The starting design was an antibody Fv, a paired VH and VL, set against a bacterial ACT domain-containing protein.

Target sequence: MNKNILIVSIKHRNRTAGLFQKSLTKWGCLIKTRIGIHDAVLDKCSDRGLIILELVGKKQDALKMYSEIRKIKDLKVKLVSIS

Starting design: VH: QVQLVQSGAEVKKPGSSVKVSCKASGGGLYDYPVGWVRQAPGQGLEWVGSVFSSVGLFNYARKFQGRVTITADKSSNIAYMELTSLRFEDTAVYYCARGALSSLSPNITEFIDFLAVWGQGTTVTVSS VL: QSALTQPPSASGSPGQSVTISCTGTYNNEDYRLEVSWYQQHAGKVPKLMIFEDDERPSGVPDRFSGSKSGNTASLTVSGLQAEDEADYYCSSEGDGALSYVFGGGTKLTVL

Structure prediction before any mutation:
Amino acid sequence: MNKNILIVSIKHRNRTAGLFQKSLTKWGCLIKTRIGIHDAVLDKCSDRGLIILELVGKKQDALKMYSEIRKIKDLKVKLVSIS
Amino acid sequence: QVQLVQSGAEVKKPGSSVKVSCKASGGGLYDYPVGWVRQAPGQGLEWVGSVFSSVGLFNYARKFQGRVTITADKSSNIAYMELTSLRFEDTAVYYCARGALSSLSPNITEFIDFLAVWGQGTTVTVSS
Amino acid sequence: QSALTQPPSASGSPGQSVTISCTGTYNNEDYRLEVSWYQQHAGKVPKLMIFEDDERPSGVPDRFSGSKSGNTASLTVSGLQAEDEADYYCSSEGDGALSYVFGGGTKLTVL
Repeated sequence: MNKNILIVSIKHRNRTAGLFQKSLTKWGCLIKTRIGIHDAVLDKCSDRGLIILELVGKKQDALKMYSEIRKIKDLKVKLVSIS
Repeated sequence: QVQLVQSGAEVKKPGSSVKVSCKASGGGLYDYPVGWVRQAPGQGLEWVGSVFSSVGLFNYARKFQGRVTITADKSSNIAYMELTSLRFEDTAVYYCARGALSSLSPNITEFIDFLAVWGQGTTVTVSS
Repeated sequence: QSALTQPPSASGSPGQSVTISCTGTYNNEDYRLEVSWYQQHAGKVPKLMIFEDDERPSGVPDRFSGSKSGNTASLTVSGLQAEDEADYYCSSEGDGALSYVFGGGTKLTVL
């Protein structure tokens, strides 16, 4: 079974949260697992972040989701497939 | 190393159809994104359409919707672009190009959305 | 992206640097430009020079570099050589998966 994984790097997490969260809600049925990782410096959360999304379903839907979210400002997105 | 070889030049009348082929060697087409880009004489590059056959995904530029069909055949390792209802302005060199998947290991690949390998081009001339 | 705008021409002398711009149009400021650059010598097929704004494929000299600021991407050719004379096209993903948009092209002349 192939697994499709989106790796999302966020440069300005606080500024991009609206569009990104809207996209995650839209594609919510494809998302099996969501893991958020951010740079913690001292006792404050960084404005930078890393999100791992384990997807289910067809690869064509993963590619459509990839195409949509990679267009959002301050995001860098990679689509990786594991078989 | 993947190489793409396209079919020969075509001279067609307005209203007819053309089917251009693109055969890969040293790598596959069916499991990769394949795009078609044209260039009219003295003009820039214009995207026509793309297919990712193993995934069942395709997309055509709006100006070609209804006139273009892009396919790839796994067994022959050939991609095709068929353009119907030809017009004088369809005179161009038509390129096939294959996208890339970066293989990190035998079981792990990364999708990369660009046109890495290009065929030599096929000149299609629409003349009465 | 619905359109990419490039200057129609650029020029420089051997050894100098030349920068070619590529400006995109967004529906709103919440979207980003990401480009690839292609080189095409007269009568030849296009060749990928830069992808993901600033990444070079293997075999492309490091005197070709890409950058981006806001909605404008740039290709810089340093140490200009006669063989760099060609047309250069920027490209980005269009509306939807597997779609592409090309700029109008820039003819680079080496003086």

Binder residues carry the prefix H: or L: for the heavy or light chain, and residues without a prefix belong to the target. Numbering is sequential along each chain and follows no antibody scheme. All structures and outcomes were computed rather than measured, so every effect on binding is a prediction.

CDR-H3 lay along a target strand, where the backbones of H:N107, H:T109 and H:F111 hydrogen-bonded to those of S83, S81 and L79. On a nearby helix, L63 was covered by H:F111 and by H:F52, H:V55 and H:L57 of CDR-H2. CDR-L1 held the far end of that helix and the following loop, around K71 and K73. Acidic side chains from both binder chains formed salt bridges with R70, K71 and K78. This design served as the first template, meaning the best design so far, on which each new set of mutations was made.

## Design 1: H:F52M

The H:F52M variant was predicted to bind the target less tightly than the template. The phenylalanine had rested against L63, whereas methionine only grazed L63 and K59. L:R32 also lost its packing against K71. Both side chains are hydrophobic, so the result suggested that a broad, rigid ring covered this patch better than a flexible chain.

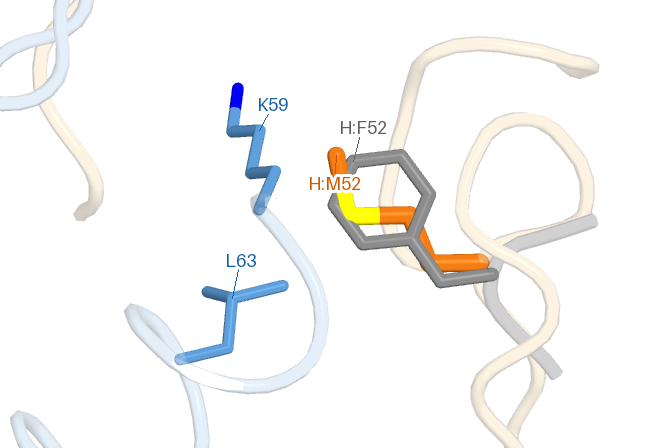
H:F52M beside target K59 and L63, with the old side chain in gray, the new one in orange and target residues in blue. In every panel, a dashed line is a polar contact in that particular model; the text goes by what most predictions agree on, which may be fewer bonds.

## Design 2: H:D113E and L:Y31Q

What H:D113E and L:Y31Q produced together was weaker predicted binding. In CDR-H3, the longer glutamate kept the salt bridge to R70. In CDR-L1, the tyrosine had packed against K71, but glutamine merely brushed K71 and K73. Its neighbor L:R32 lost a hydrogen bond to the R70 backbone and its packing against I72 and K73. The lost contacts pointed toward CDR-L1, although neither mutation was tested alone.

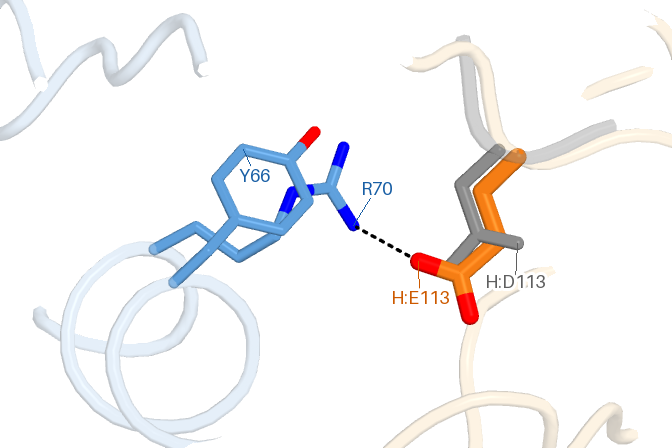
H:D113E with target Y66 and R70.

## Design 3: L:Y31D

It seemed from the prediction that the L:Y31D variant bound far less strongly than the template. The model could not place this binder reliably, so no new contacts were available to explain the drop. An acid might look attractive near K71 and K73, but lysine also has a long hydrocarbon stem. The short, charged aspartate probably could not replace the tyrosine's packing against K71.

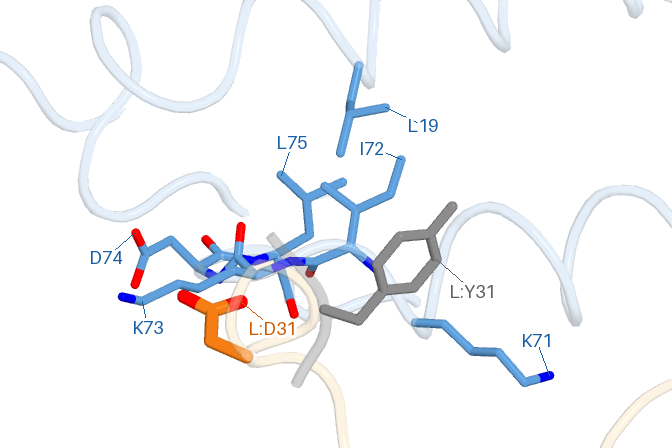
L:Y31D laid onto the template's pose, near target L19 and K71 through L75.

## Design 4: L:Y31T

The L:Y31T mutation was about neutral for predicted affinity and was not carried forward. Threonine still packed against K71, although L:R32 lost its hydrogen bond to R70 and its packing against I72 and K73. An aromatic ring was apparently dispensable here if the side chain still met K71. The same L:R32 contacts had disappeared in design 2, so their loss alone was unlikely to explain that result.

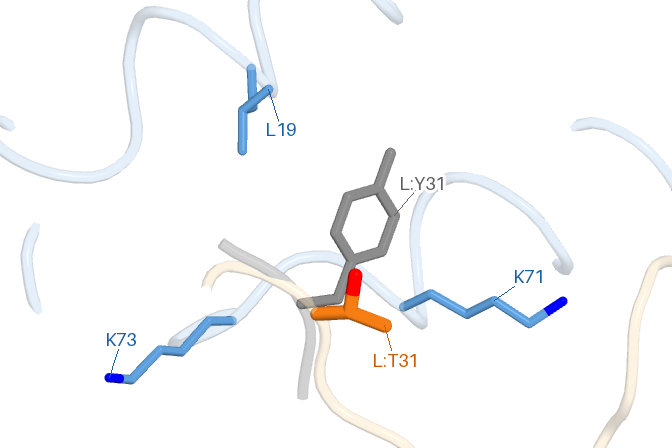
L:Y31T with target L19, K71 and K73.

## Design 5: H:I108L and H:T109V

Swapping in H:I108L and H:T109V left a far weaker predicted binder, with no dependable pose. In the template, H:I108 had only skimmed V80, S81 and I82, while H:T109 paired with the S81 backbone. Both mutations looked conservative, yet one removed a β-branch, which favors extended strands, and the other removed a hydroxyl. Either might have disturbed the shape of CDR-H3, and their effects could not be separated.

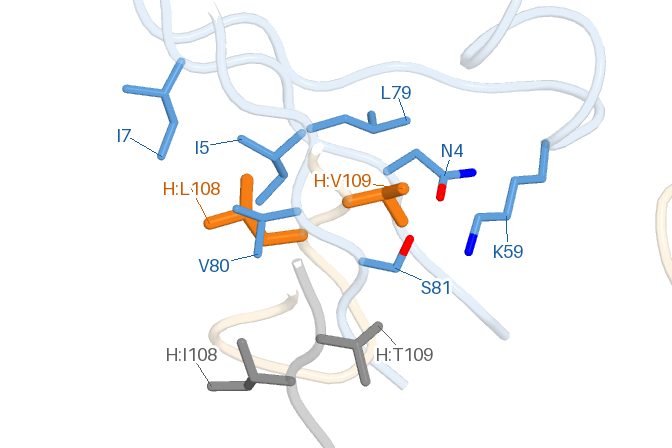
H:I108L and H:T109V laid onto the template's pose, near target residues including L79, V80 and S81.

## Design 6: H:F52R

The H:F52R variant was predicted to bind far less tightly than the template. No trustworthy arrangement of the complex emerged. The likely difficulty was that a charged group had replaced a ring lying against nonpolar L63, on a helix that already carried the positive K59 and K64.

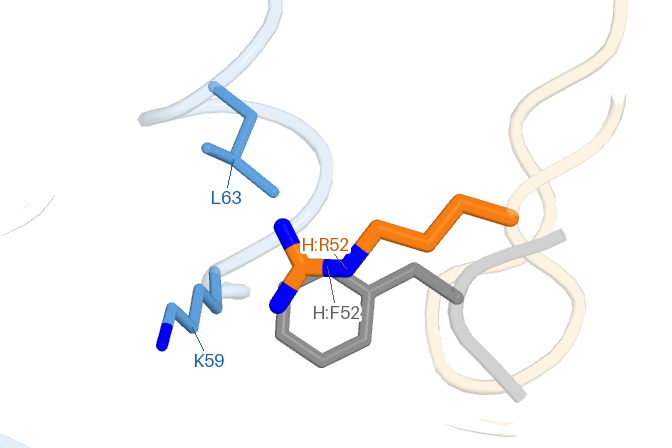
H:F52R with target K59 and L63.

## Design 7: L:Y31G

What L:Y31G produced was weaker binding in the model. Glycine gave up the packing against K71 and made no lasting target contact. Its neighbors loosened too: L:D30 lost its packing against L19 and its backbone bond to K73, and L:R32 lost its backbone bond to K71. L:D30 also came close to the like-charged D74, and a new salt bridge from L:E34 to K78 did not compensate. The side chain at L:31 therefore appeared to help seat the surrounding loop.

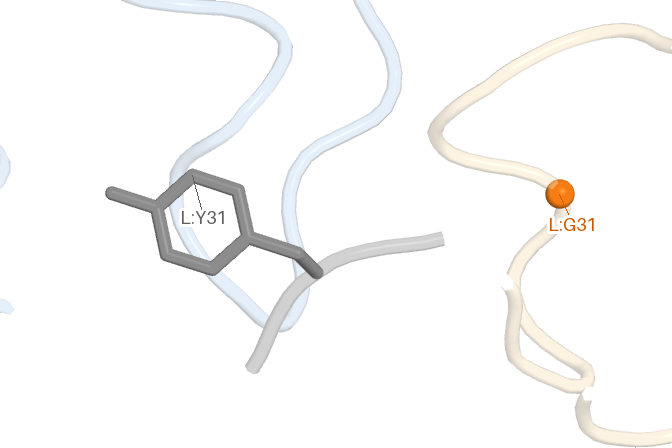
The L:Y31G site with the template binder laid onto the new pose, and no target residue near enough to draw.

## Design 8: H:N107L

The H:N107L variant seemed, by prediction, to bind about as strongly as the template, which stayed in place. Leucine kept the backbone-to-backbone hydrogen bond with S83, the target's last residue, but lost the other hydrogen bond and the packing there. L:R32 also stopped packing against K71. This CDR-H3 position probably contributed mainly through its backbone.

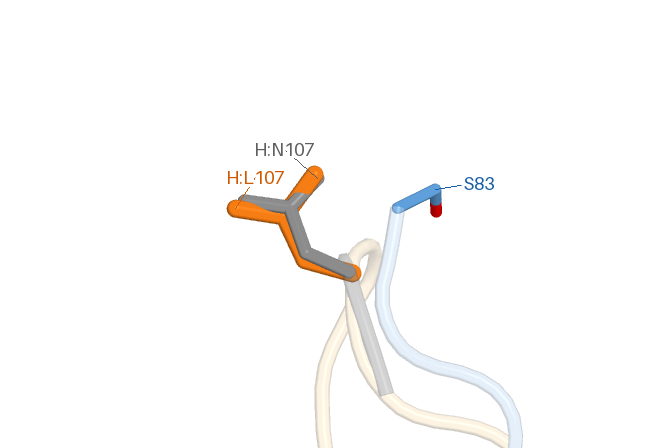
H:N107L beside target S83.

## Design 9: H:F52L

The H:F52L mutation reduced predicted affinity. Leucine made only glancing contact with L63, and L:R32 lost its hydrogen bond to the R70 backbone. Methionine, arginine and leucine had now all fallen short of phenylalanine, which suggested that the site needed the ring's size and shape as well as its nonpolar character.

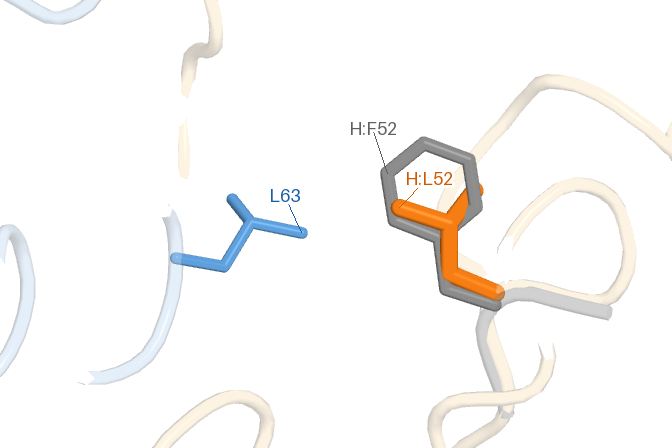
H:F52L beside target L63.

## Design 10: H:I108L and L:D30E

Swapping in H:I108L and L:D30E made the Fv a much weaker predicted binder. L:D30 had touched L19 and bonded to the K73 backbone, but the variant's placement was too uncertain to show what became of those contacts. H:I108L had now appeared in two large losses. Despite its light target contact, the isoleucine may have supported the conformation of CDR-H3, though no design isolated it.

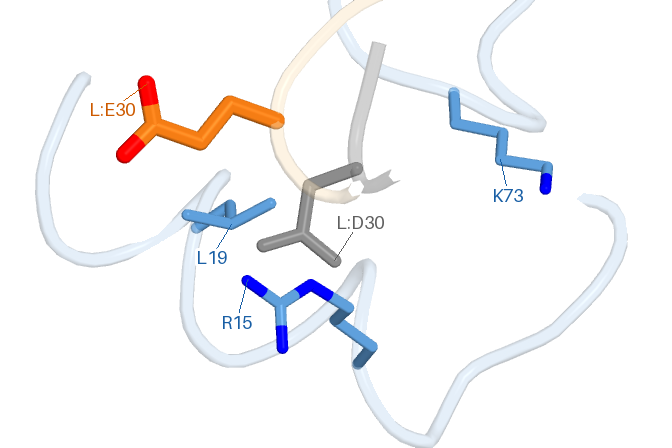
L:D30E with target R15, L19 and K73.

## Design 11: H:N107G and L:E34I

The variant carrying H:N107G and L:E34I was predicted to bind more tightly and became the new template. Glycine lost the packing against S83 but kept both kinds of hydrogen bond to it, consistent with a backbone role. In CDR-L1, isoleucine replaced the glutamate's salt bridge to R70 with packing against the same residue. L:E52 switched its salt bridge from K78 to R70, L:Y31 gained contact with L19 and I72, and L:E93 lost its bridge to K71.

One reading was that R70 had acidic partners to spare and gained more from a nonpolar neighbor. Because the mutations came together, however, the credit belonged to the pair.

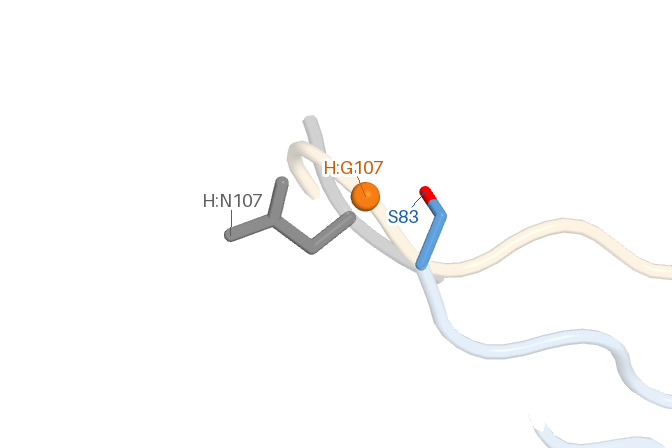
H:N107G beside target S83.

## Design 12: H:L101W

What H:L101W produced was tighter predicted binding, and it was carried into the template. The leucine in CDR-H3 had made no consistent target contact, whereas tryptophan reached L79 and S81 on the strand. Other heavy-chain contacts shifted: H:Y32 now packed against K59 and L63, and H:F52 against Q60, while H:V55 released K59, H:L57 released L63 and H:I108 drew back from I82. The large indole ring plausibly filled a space that leucine could not span.

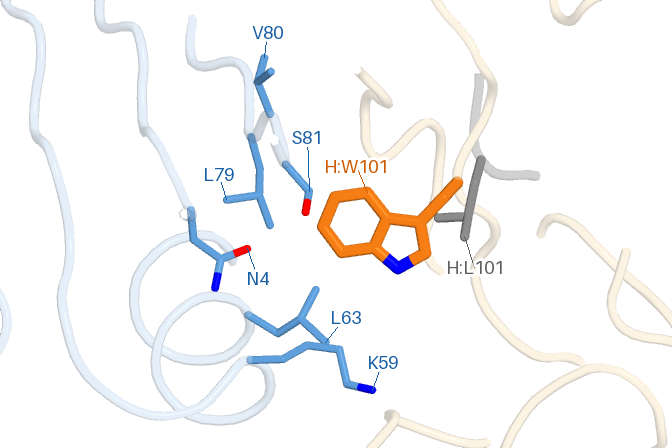
H:L101W with target N4, K59, L63, L79, V80 and S81.

## Design 13: L:D30N

It seemed from the model that L:D30N bound about as strongly as the template, and it was not kept. Asparagine preserved both the packing against L19 and the backbone bond to K73. The two side chains are nearly alike in shape, so the negative charge appeared to add little here.

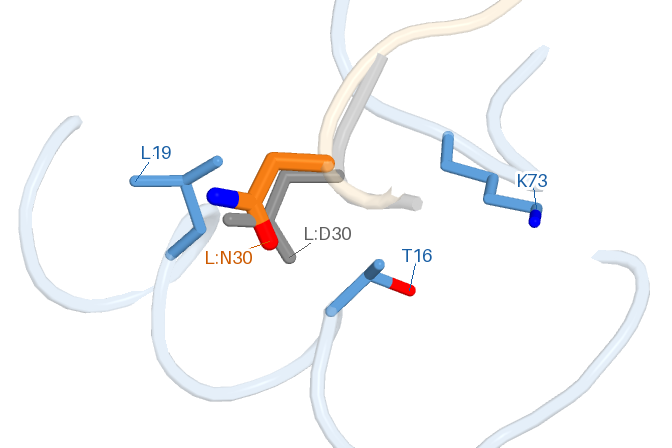
L:D30N with target T16, L19 and K73.

## Design 14: H:S53A and H:V55A

The H:S53A and H:V55A mutations were together about neutral for predicted affinity, leaving the template unchanged. Neither serine nor alanine at H:53 engaged the target steadily. At H:55, valine had packed against Q60 and K64, and alanine retained only K64. This part of CDR-H2 apparently tolerated smaller side chains.

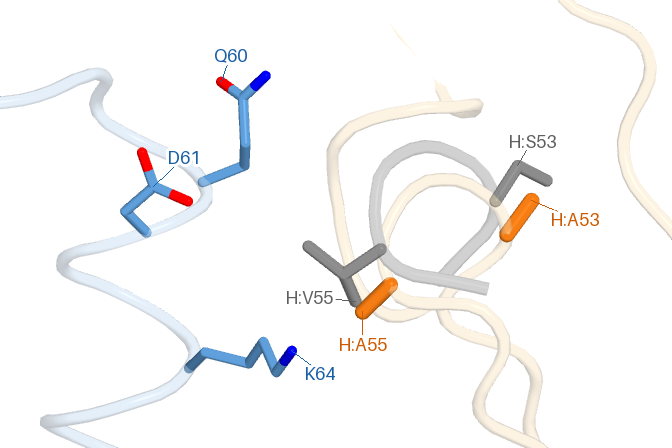
H:S53A and H:V55A with target Q60, D61 and K64.

## Design 15: H:E110Q and L:R32M

Swapping in H:E110Q and L:R32M left a roughly equal predicted binder, and neither was retained. Glutamine turned the salt bridge with K78 into a hydrogen bond. Methionine kept the backbone bond to K71 but lost the arginine's hydrogen bonds to R70 and L75, and it packed against K73 instead of I72 and L75. New packing of H:W101 against K59, H:I108 against I82 and L:Y31 against I72 may have offset those losses.

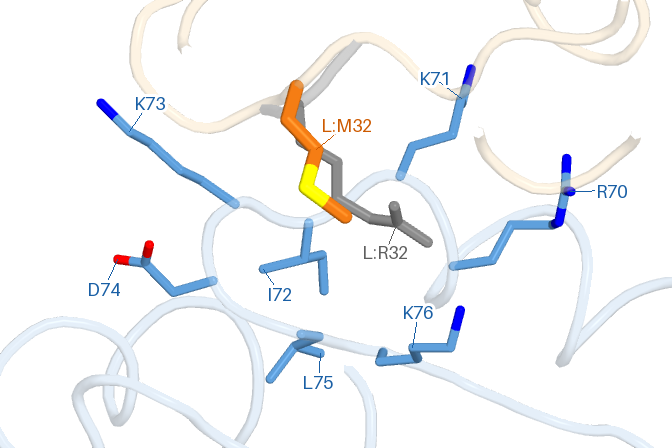
L:R32M with target residues R70 through K76.

## The final design and what the target favored

The best overall was design 12, which carried H:L101W, H:N107G and L:E34I. It was predicted to bind far better than the starting design, with a confidently modeled interface.

Final design: VH: QVQLVQSGAEVKKPGSSVKVSCKASGGGLYDYPVGWVRQAPGQGLEWVGSVFSSVGLFNYARKFQGRVTITADKSSNIAYMELTSLRFEDTAVYYCARGAWSSLSPGITEFIDFLAVWGQGTTVTVSS VL: QSALTQPPSASGSPGQSVTISCTGTYNNEDYRLIVSWYQQHAGKVPKLMIFEDDERPSGVPDRFSGSKSGNTASLTVSGLQAEDEADYYCSSEGDGALSYVFGGGTKLTVL

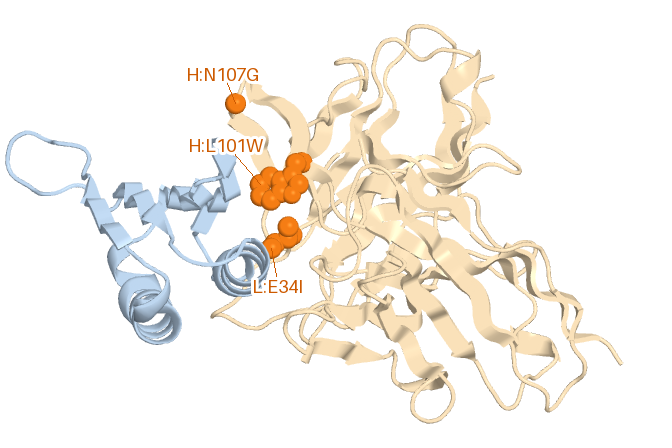
The whole final complex, with the target in pale blue, the binder in pale orange and the side chains that differ from the start as orange spheres.

The predictions favored a binder that paired its CDR-H3 backbone with L79, S81 and S83 and covered the nearby surface with aromatic rings: phenylalanine at H:52 against L63, tryptophan at H:101 against L79 and S81, and the unmutated H:F111 between helix and strand. Around R70, they favored nonpolar isoleucine at L:34, introduced together with glycine at H:107, while acids such as L:E52 and L:E93 supplied the salt bridges. Position L:31 needed a side chain able to pack against K71, and either tyrosine or threonine served.

The predictions argued against replacing the ring at H:52 with an aliphatic or charged side chain, placing aspartate or glycine at L:31, and making either paired change that contained H:I108L. Although this face of the target was rich in positive charge, they favored close packing and intact backbone pairing over simply adding acids.